Side-chain choices in a minibinder against a DUF3303 protein

The starting design was an 83-residue minibinder that laid its second helix across a DUF3303 domain-containing protein from Chloroflexota, with its fourth helix supplying further contacts. All structures and binding effects described here are a prediction model's estimates, presumably reasonable but never measured.

Target sequence: MSYFHIMYTHTPEVCPGEPNSDPEKINALAKIYDNSKENNVKLHFFVANPTEHKMYLLLETDDYINIEKTIGHTKKLGSISITPVVDFQTMKELNS

Starting binder sequence: SREEREREFSEILEEAKIAVAGKDEHAMFFLVMMFGSRLRYYVDDNEKVKGRLVAFLEESLRKMKNPKYRASIKSLIEDVKAL

Predicted starting complex, target first:
């Protein structure tokens, strides 16, 4: 299983948090939870910095295509940065 | 386990109730949709958990005036009931 850090950002002008914004933007973000379950992606956190218009996720999966299936629908709402990461406890395999 | 998932559901639901308290309508809508979708993750075939989620969403719906927000929450309620 591999870990992927996701940063999602949007410009202030298209913010889903803006009053009177299209609710489908929020619906699309909420869909990430359903997609993660459907595609065997463990969602460790899904948090926001609303002031900076950023959201951060940590996703765990054994196949990168499942990242696309989980968050790919949001690429039209903003910009996505995907970074493969490890934690120090995952380094245990080096001691076997 | 079923018991572990019920515990996790209860913790997230409590967090959701705290988070939406005192928010303006748009902020409440955002939080309700995000928490509501996250909580669906734990419903599976557990009628007790399903009932608790529906109750939270219906309470949230009663506080909404914006027709688009109401429509989105109604759709989520129907999705949860269909589980």
């Amino acid at each position: 299983m591999s870990y992927f850090h996701i940063m999602y950002t949007h410009t202030p002008e298209v913010c889903p948090g803006e009053p009177n914004s299209d609710p489908e933007k929020i619906n699309a973000l909420a869909k990430i939870y359903d997609n993660s379950k459907e595609n065997n992606v463990k969602l460790h956190f899904f948090v926001a910095n609303p002031t900076e218009h950023k959201m951060y996720l940590l996703l765990e999966t054994d196949d990168y295509i499942n990242i696309e299936k989980t968050i790919g629908h949001t690429k039209k709402l903003g910009s996505i940065s995907i970074t493969p990461v490890v934690d120090f406890q995952t380094m245990k395999e080096l001691n076997s | 386990s079923r018991e572990e998932r019920e515990r996790e559901f209860s913790e997230i639901l409590e967090e959701a109730k705290i988070a939406v308290a005192g928010k303006d309508e748009h902020a409440m809508f955002f939080l309700v949709m995000m928490f509501g979708s996250r909580l669906r993750y734990y419903v599976d075939d557990n009628e007790k958990v399903k009932g608790r989620l529906v109750a939270f969403l219906e309470e949230s719906l009663r506080k909404m005036k914006n027709p688009k927000y109401r429509a989105s929450i109604k759709s989520l309620i129907e999705d949860v009931k269909a589980l």

Along the binder's second helix, His26 met a target loop, while Phe29, Phe30, Met33 and Met34 covered a nonpolar patch around target Ile26 and Leu29. Farther on, binder Ser37, Arg38, Arg40 and Tyr41 faced the helical stretch bearing target Tyr33, Asp34 and Lys37.

The first candidate changed Tyr69 to Lys in the fourth helix, where the tyrosine rested against target Pro23. Checked in silico, it looked like a major upgrade and became the current lead. Lysine kept the proline contact, binder His26 traded a hydrogen bond to target Gly17 for one to Ser21 and reached Ile26, and binder Phe30 reached target Leu29. Removing the bulky ring may have let the second helix settle better.

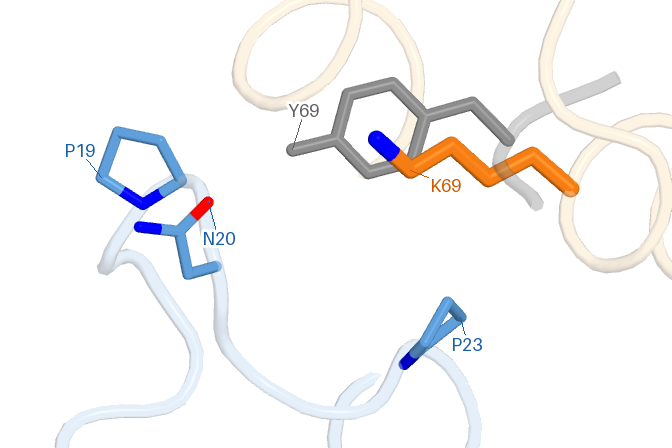
Tyr69 to Lys near target Pro19, Asn20 and Pro23, with the old side chain gray, the new one orange and target residues blue. Only one of the repeated predictions is pictured each time, with dashes for its possible hydrogen bonds; the text goes by what most predictions agree on, which may be fewer bonds.

The next candidate combined Phe29 to Leu with Phe30 to Tyr. The first ring had touched target Pro23 and Ile26, the second Gly17, Ile26 and Leu29. The computed call was that binding went sharply down. No reliable pose emerged. Lost nonpolar surface or a buried hydroxyl could each have been responsible.

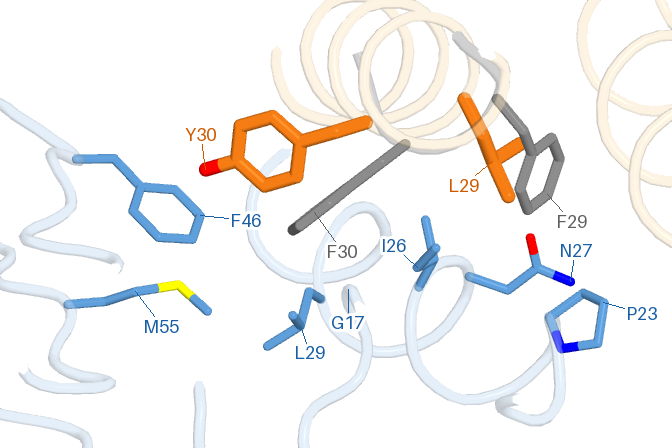
Phe29 to Leu and Phe30 to Tyr, overlaid on the earlier pose near target Pro23, Ile26 and Leu29.

Phe30 to His altered only the ring facing target Gly17, Ile26 and Leu29. Given this mutation, the candidate was expected to fall far short of the current lead. It could not be placed with confidence, perhaps because a smaller, polar ring suits that greasy patch poorly.

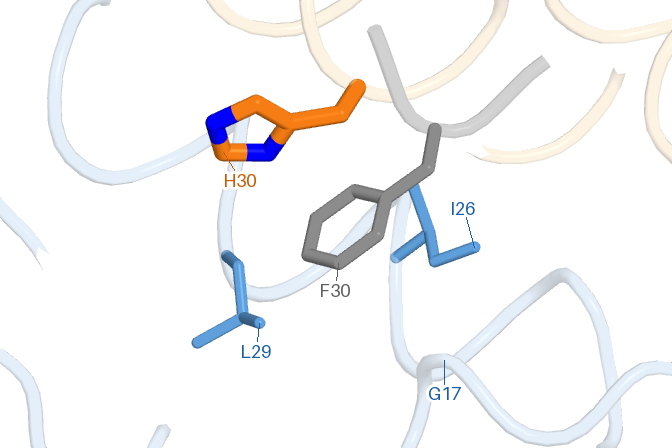
Phe30 to His, overlaid on the earlier pose beside target Gly17, Ile26 and Leu29.

Ser37 to Leu came with Lys69 to Leu. The serine had sat against target Ala30 and Tyr33, and the lysine against Pro23. Once both leucines were in the sequence, predicted affinity was much lower, and the binding arrangement was uncertain. Crowding at position 37 was plausible, although the loss of lysine could also have mattered.

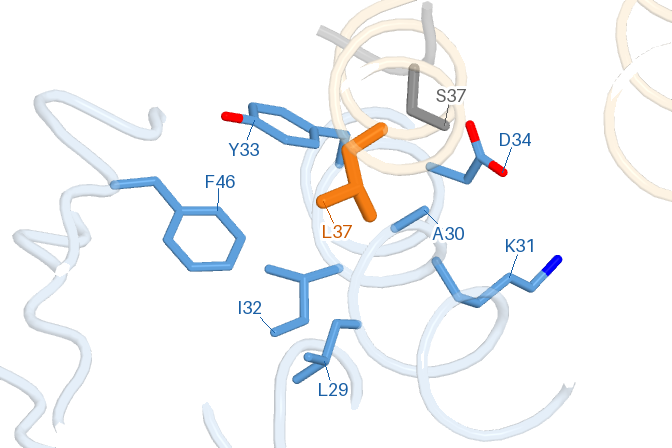
Ser37 to Leu, superimposed on the earlier pose near target Ala30, Tyr33 and Asp34.

Arg40 to Lys exchanged the binder's salt-bridge partner for target Asp34. The mutation appeared to improve modelled binding, and it joined Lys69 in the current lead. The salt bridge survived, and binder Tyr41 now also leaned on Asp34. Lysine's more compact charged group probably left its neighbor room to approach.

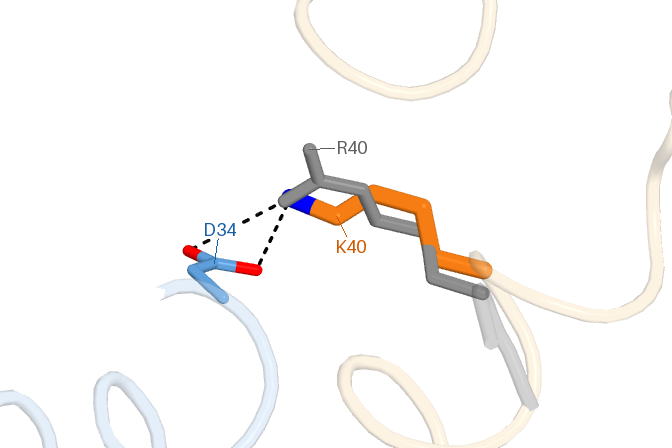
Arg40 to Lys opposite target Asp34.

Lys40 to Met and Ser72 to Thr altered that bridging residue and a fourth-helix serine that hydrogen-bonded to target Asn27. In summary, the prediction was a large setback, with no dependable complex. Methionine cannot form a salt bridge, and threonine's added methyl might have hindered the hydrogen bond, but their effects were not separated.

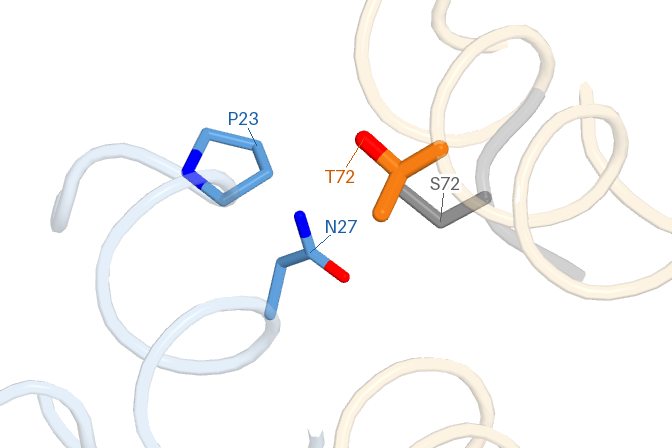
Ser72 to Thr beside target Pro23 and Asn27.

Another candidate paired His26 to Arg with Arg38 to Pro. The histidine had hydrogen-bonded to target Ser21 and the backbone of Pro16 and Glu18, while Arg38 lay against target Tyr33. In silico, the pair looked like a severe downgrade. Its position on the target was unresolved. Arginine may have been too long for the loop, and proline may have disrupted the binder's helix.

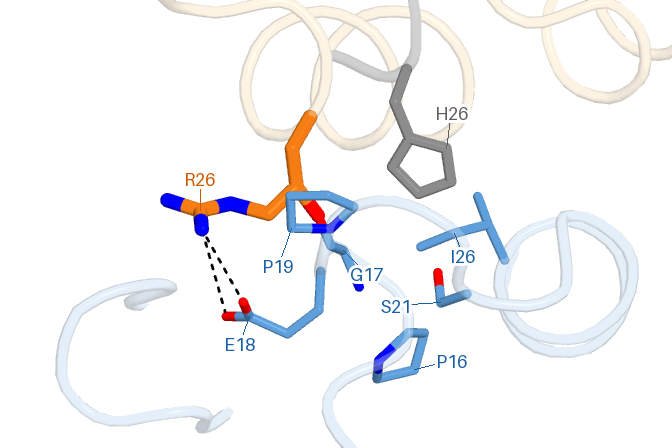
His26 to Arg among target Pro16, Gly17, Glu18, Pro19 and Ser21.

His26 to Phe and Ser37 to His replaced the same loop-binding histidine and the serine beside target Ala30 and Tyr33. Here the call was for a steep drop in predicted binding. Phenylalanine touched target Gly17 and Ile26 but made no hydrogen bonds, and binder Phe30 lost target Gly17 and Leu29. At the other end, binder His37 hydrogen-bonded to target Asp34, and binder Asp44 formed a salt bridge with target Lys37, though binder Arg5 brought a like charge near that lysine. The new bonds apparently could not offset the losses around the loop.

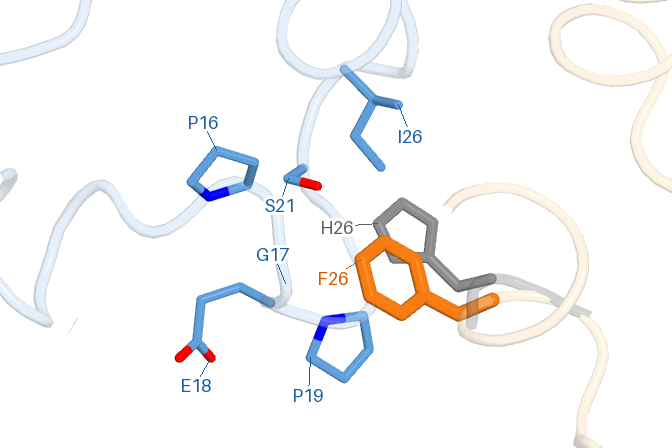
His26 to Phe with target Pro16 through Pro19, Ser21 and Ile26.

Lys68 to Glu reversed the charge of a fourth-helix residue that formed a salt bridge with target Asp22 and rested on Pro23. This candidate was expected to bind far less well than the current lead. Glutamate only grazed the proline, and binder His26 and Phe30 both lost some packing. Repulsion from Asp22 likely loosened this end of the interface.

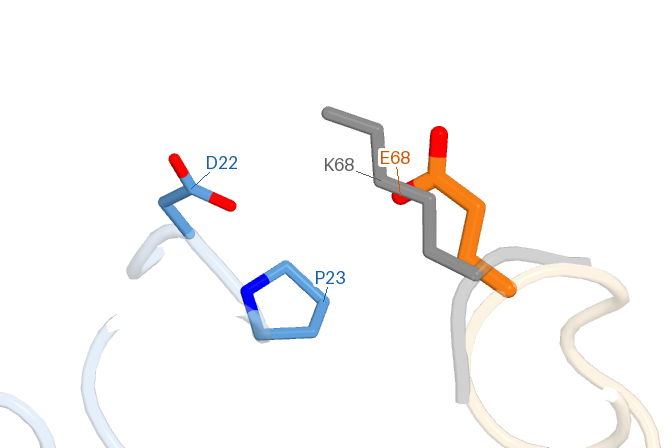
Lys68 to Glu near target Asp22 and Pro23.

His26 to Leu changed only the residue bonded to target Pro16, Glu18 and Ser21. With leucine in place, computed affinity was much lower, and no convincing pose was found. Leucine's side chain cannot hydrogen-bond, suggesting that the loop needed more than nonpolar bulk.

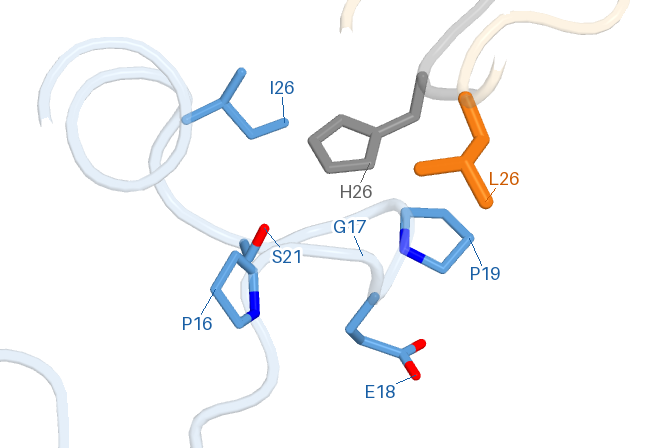
His26 to Leu, overlaid on the earlier pose near target Pro16, Glu18 and Ser21.

Arg38 to Leu replaced the side chain lying against target Tyr33. It appeared to impair predicted binding greatly. Leucine still touched Tyr33, but binder Tyr41 lost its hydrogen bond and packing with target Asp34. A branched, nonpolar residue may have shifted the helix, though the contacts did not explain so large a loss.

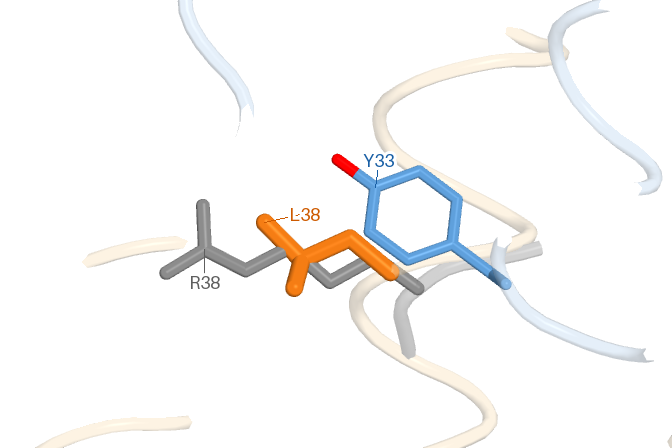
Arg38 to Leu beside target Tyr33.

Phe30 to Leu was combined with Arg38 to Ile. In the current lead, Phe30 spanned target Pro16, Gly17, Ile26, Leu29 and Met55, and Arg38 met target Tyr33. The modelled result amounted to a major setback. Leucine reached only Ile26, while isoleucine kept Tyr33. Binder Ser37 also parted from target Ala30, and binder Tyr41 from target Asp34. An underfilled patch and branching at position 38 might both have contributed.

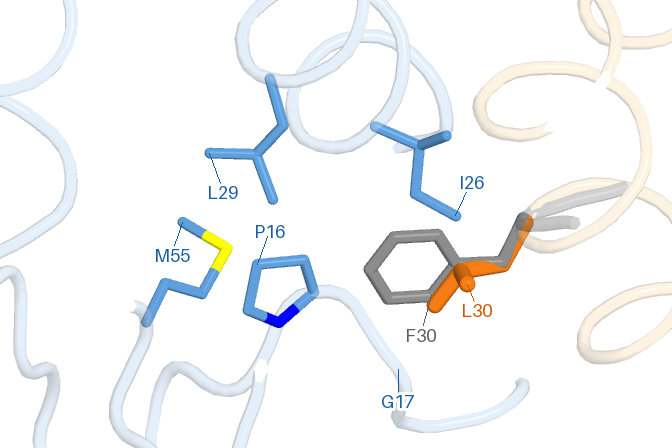
Phe30 to Leu among target Pro16, Gly17, Ile26, Leu29 and Met55.

Arg38 to Gln again changed the neighbor of target Tyr33. Checked computationally, it looked like a wash, and the current lead kept arginine. Glutamine preserved the contact, suggesting that a flexible side chain with a polar tip mattered more here than positive charge.

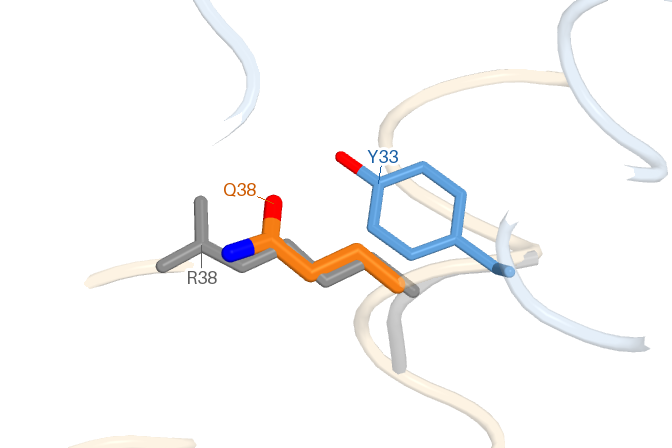
Arg38 to Gln beside target Tyr33.

Phe29 to Tyr and Lys40 to Arg changed the ring on target Pro23 and Ile26 and the partner of target Asp34. The prediction put binding far down. Tyrosine kept the packing and added a hydrogen bond to the Pro23 backbone, and arginine kept the salt bridge, but binder Phe30 lost target Gly17 and Leu29. Arginine had already fared worse than lysine here, so the hydroxyl's share was unclear.

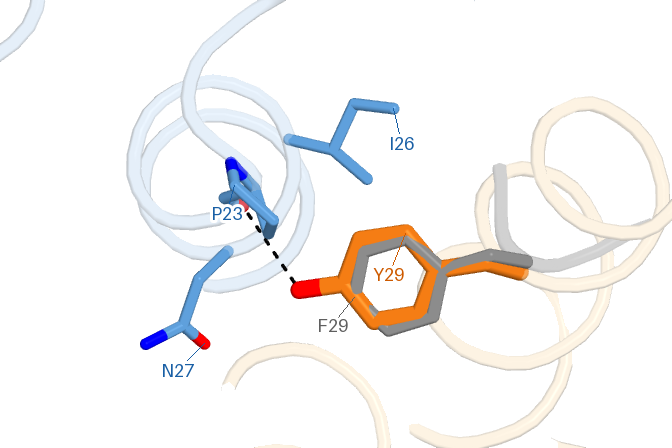
Phe29 to Tyr near target Pro23, Ile26 and Asn27.

Phe30 to Arg and Lys69 to Arg replaced the ring over target Ile26, Leu29 and Met55 and the lysine on target Pro23. Given both mutations, the candidate was expected to trail the current lead by a wide margin. No trustworthy pose resulted. Burying a charge in the nonpolar patch was a likely cost, though extra bulk at position 69 could have added to it.

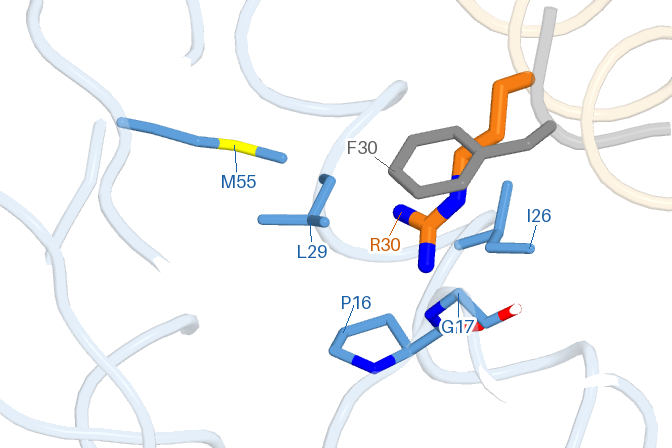
Phe30 to Arg, superimposed on the earlier pose near target Ile26, Leu29 and Met55.

Asp24 to Arg came with Tyr41 to Leu. The aspartate, in a binder loop, had no consistent target contact, while the tyrosine hydrogen-bonded to target Asp34 and lay against it and Lys37. Once both were in the sequence, predicted affinity was higher, and this candidate became the current lead. Arg24 likewise found no steady partner, while Leu41 nestled against target Tyr33 and Lys37. Better nonpolar packing or a longer-range charge effect could have helped, but neither mutation was tested alone.

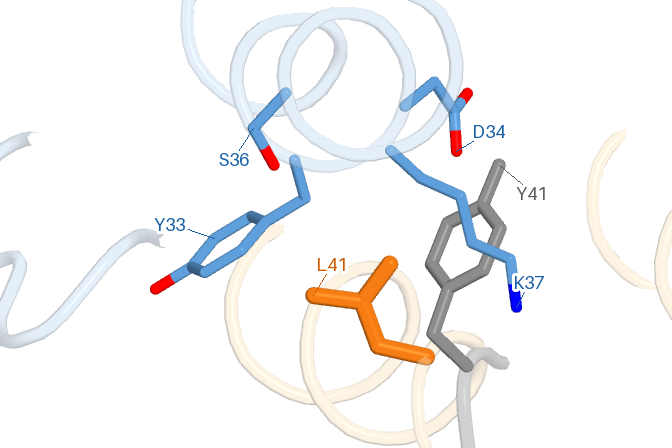
Tyr41 to Leu among target Tyr33, Asp34, Ser36 and Lys37.

The best design overall carried Asp24 to Arg, Arg40 to Lys, Tyr41 to Leu and Tyr69 to Lys. It had a confidently modelled interface and was predicted to bind far better than the start.

Final binder sequence: SREEREREFSEILEEAKIAVAGKREHAMFFLVMMFGSRLKLYVDDNEKVKGRLVAFLEESLRKMKNPKKRASIKSLIEDVKAL

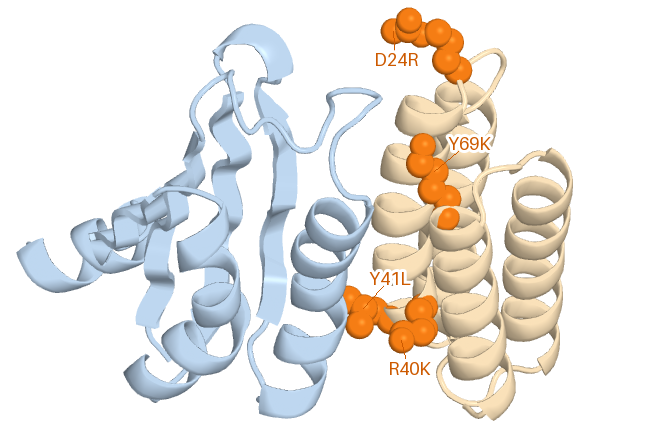
The whole final complex, with the target pale blue, the binder pale orange and side chains that differ from the start as orange spheres.

For this target, the predictions favor a binder with histidine at position 26 to hydrogen-bond to the loop and phenylalanine at 30 to fill the nonpolar patch, flanked by Phe29, Met33 and Met34. They favor lysines at binder positions 40 and 68, opposite target Asp34 and Asp22, and lysine over tyrosine at 69. Position 38 suits a flexible, polar-tipped residue such as arginine or glutamine. Support for binder Leu41 with Arg24, and for keeping Phe29, Ser37 and Ser72, rests on paired mutations, and the two methionines were never varied. The predictions argue against nonpolar replacements at 26, smaller or more polar ones at 30, branched nonpolar ones at 38, and negative charge at 68.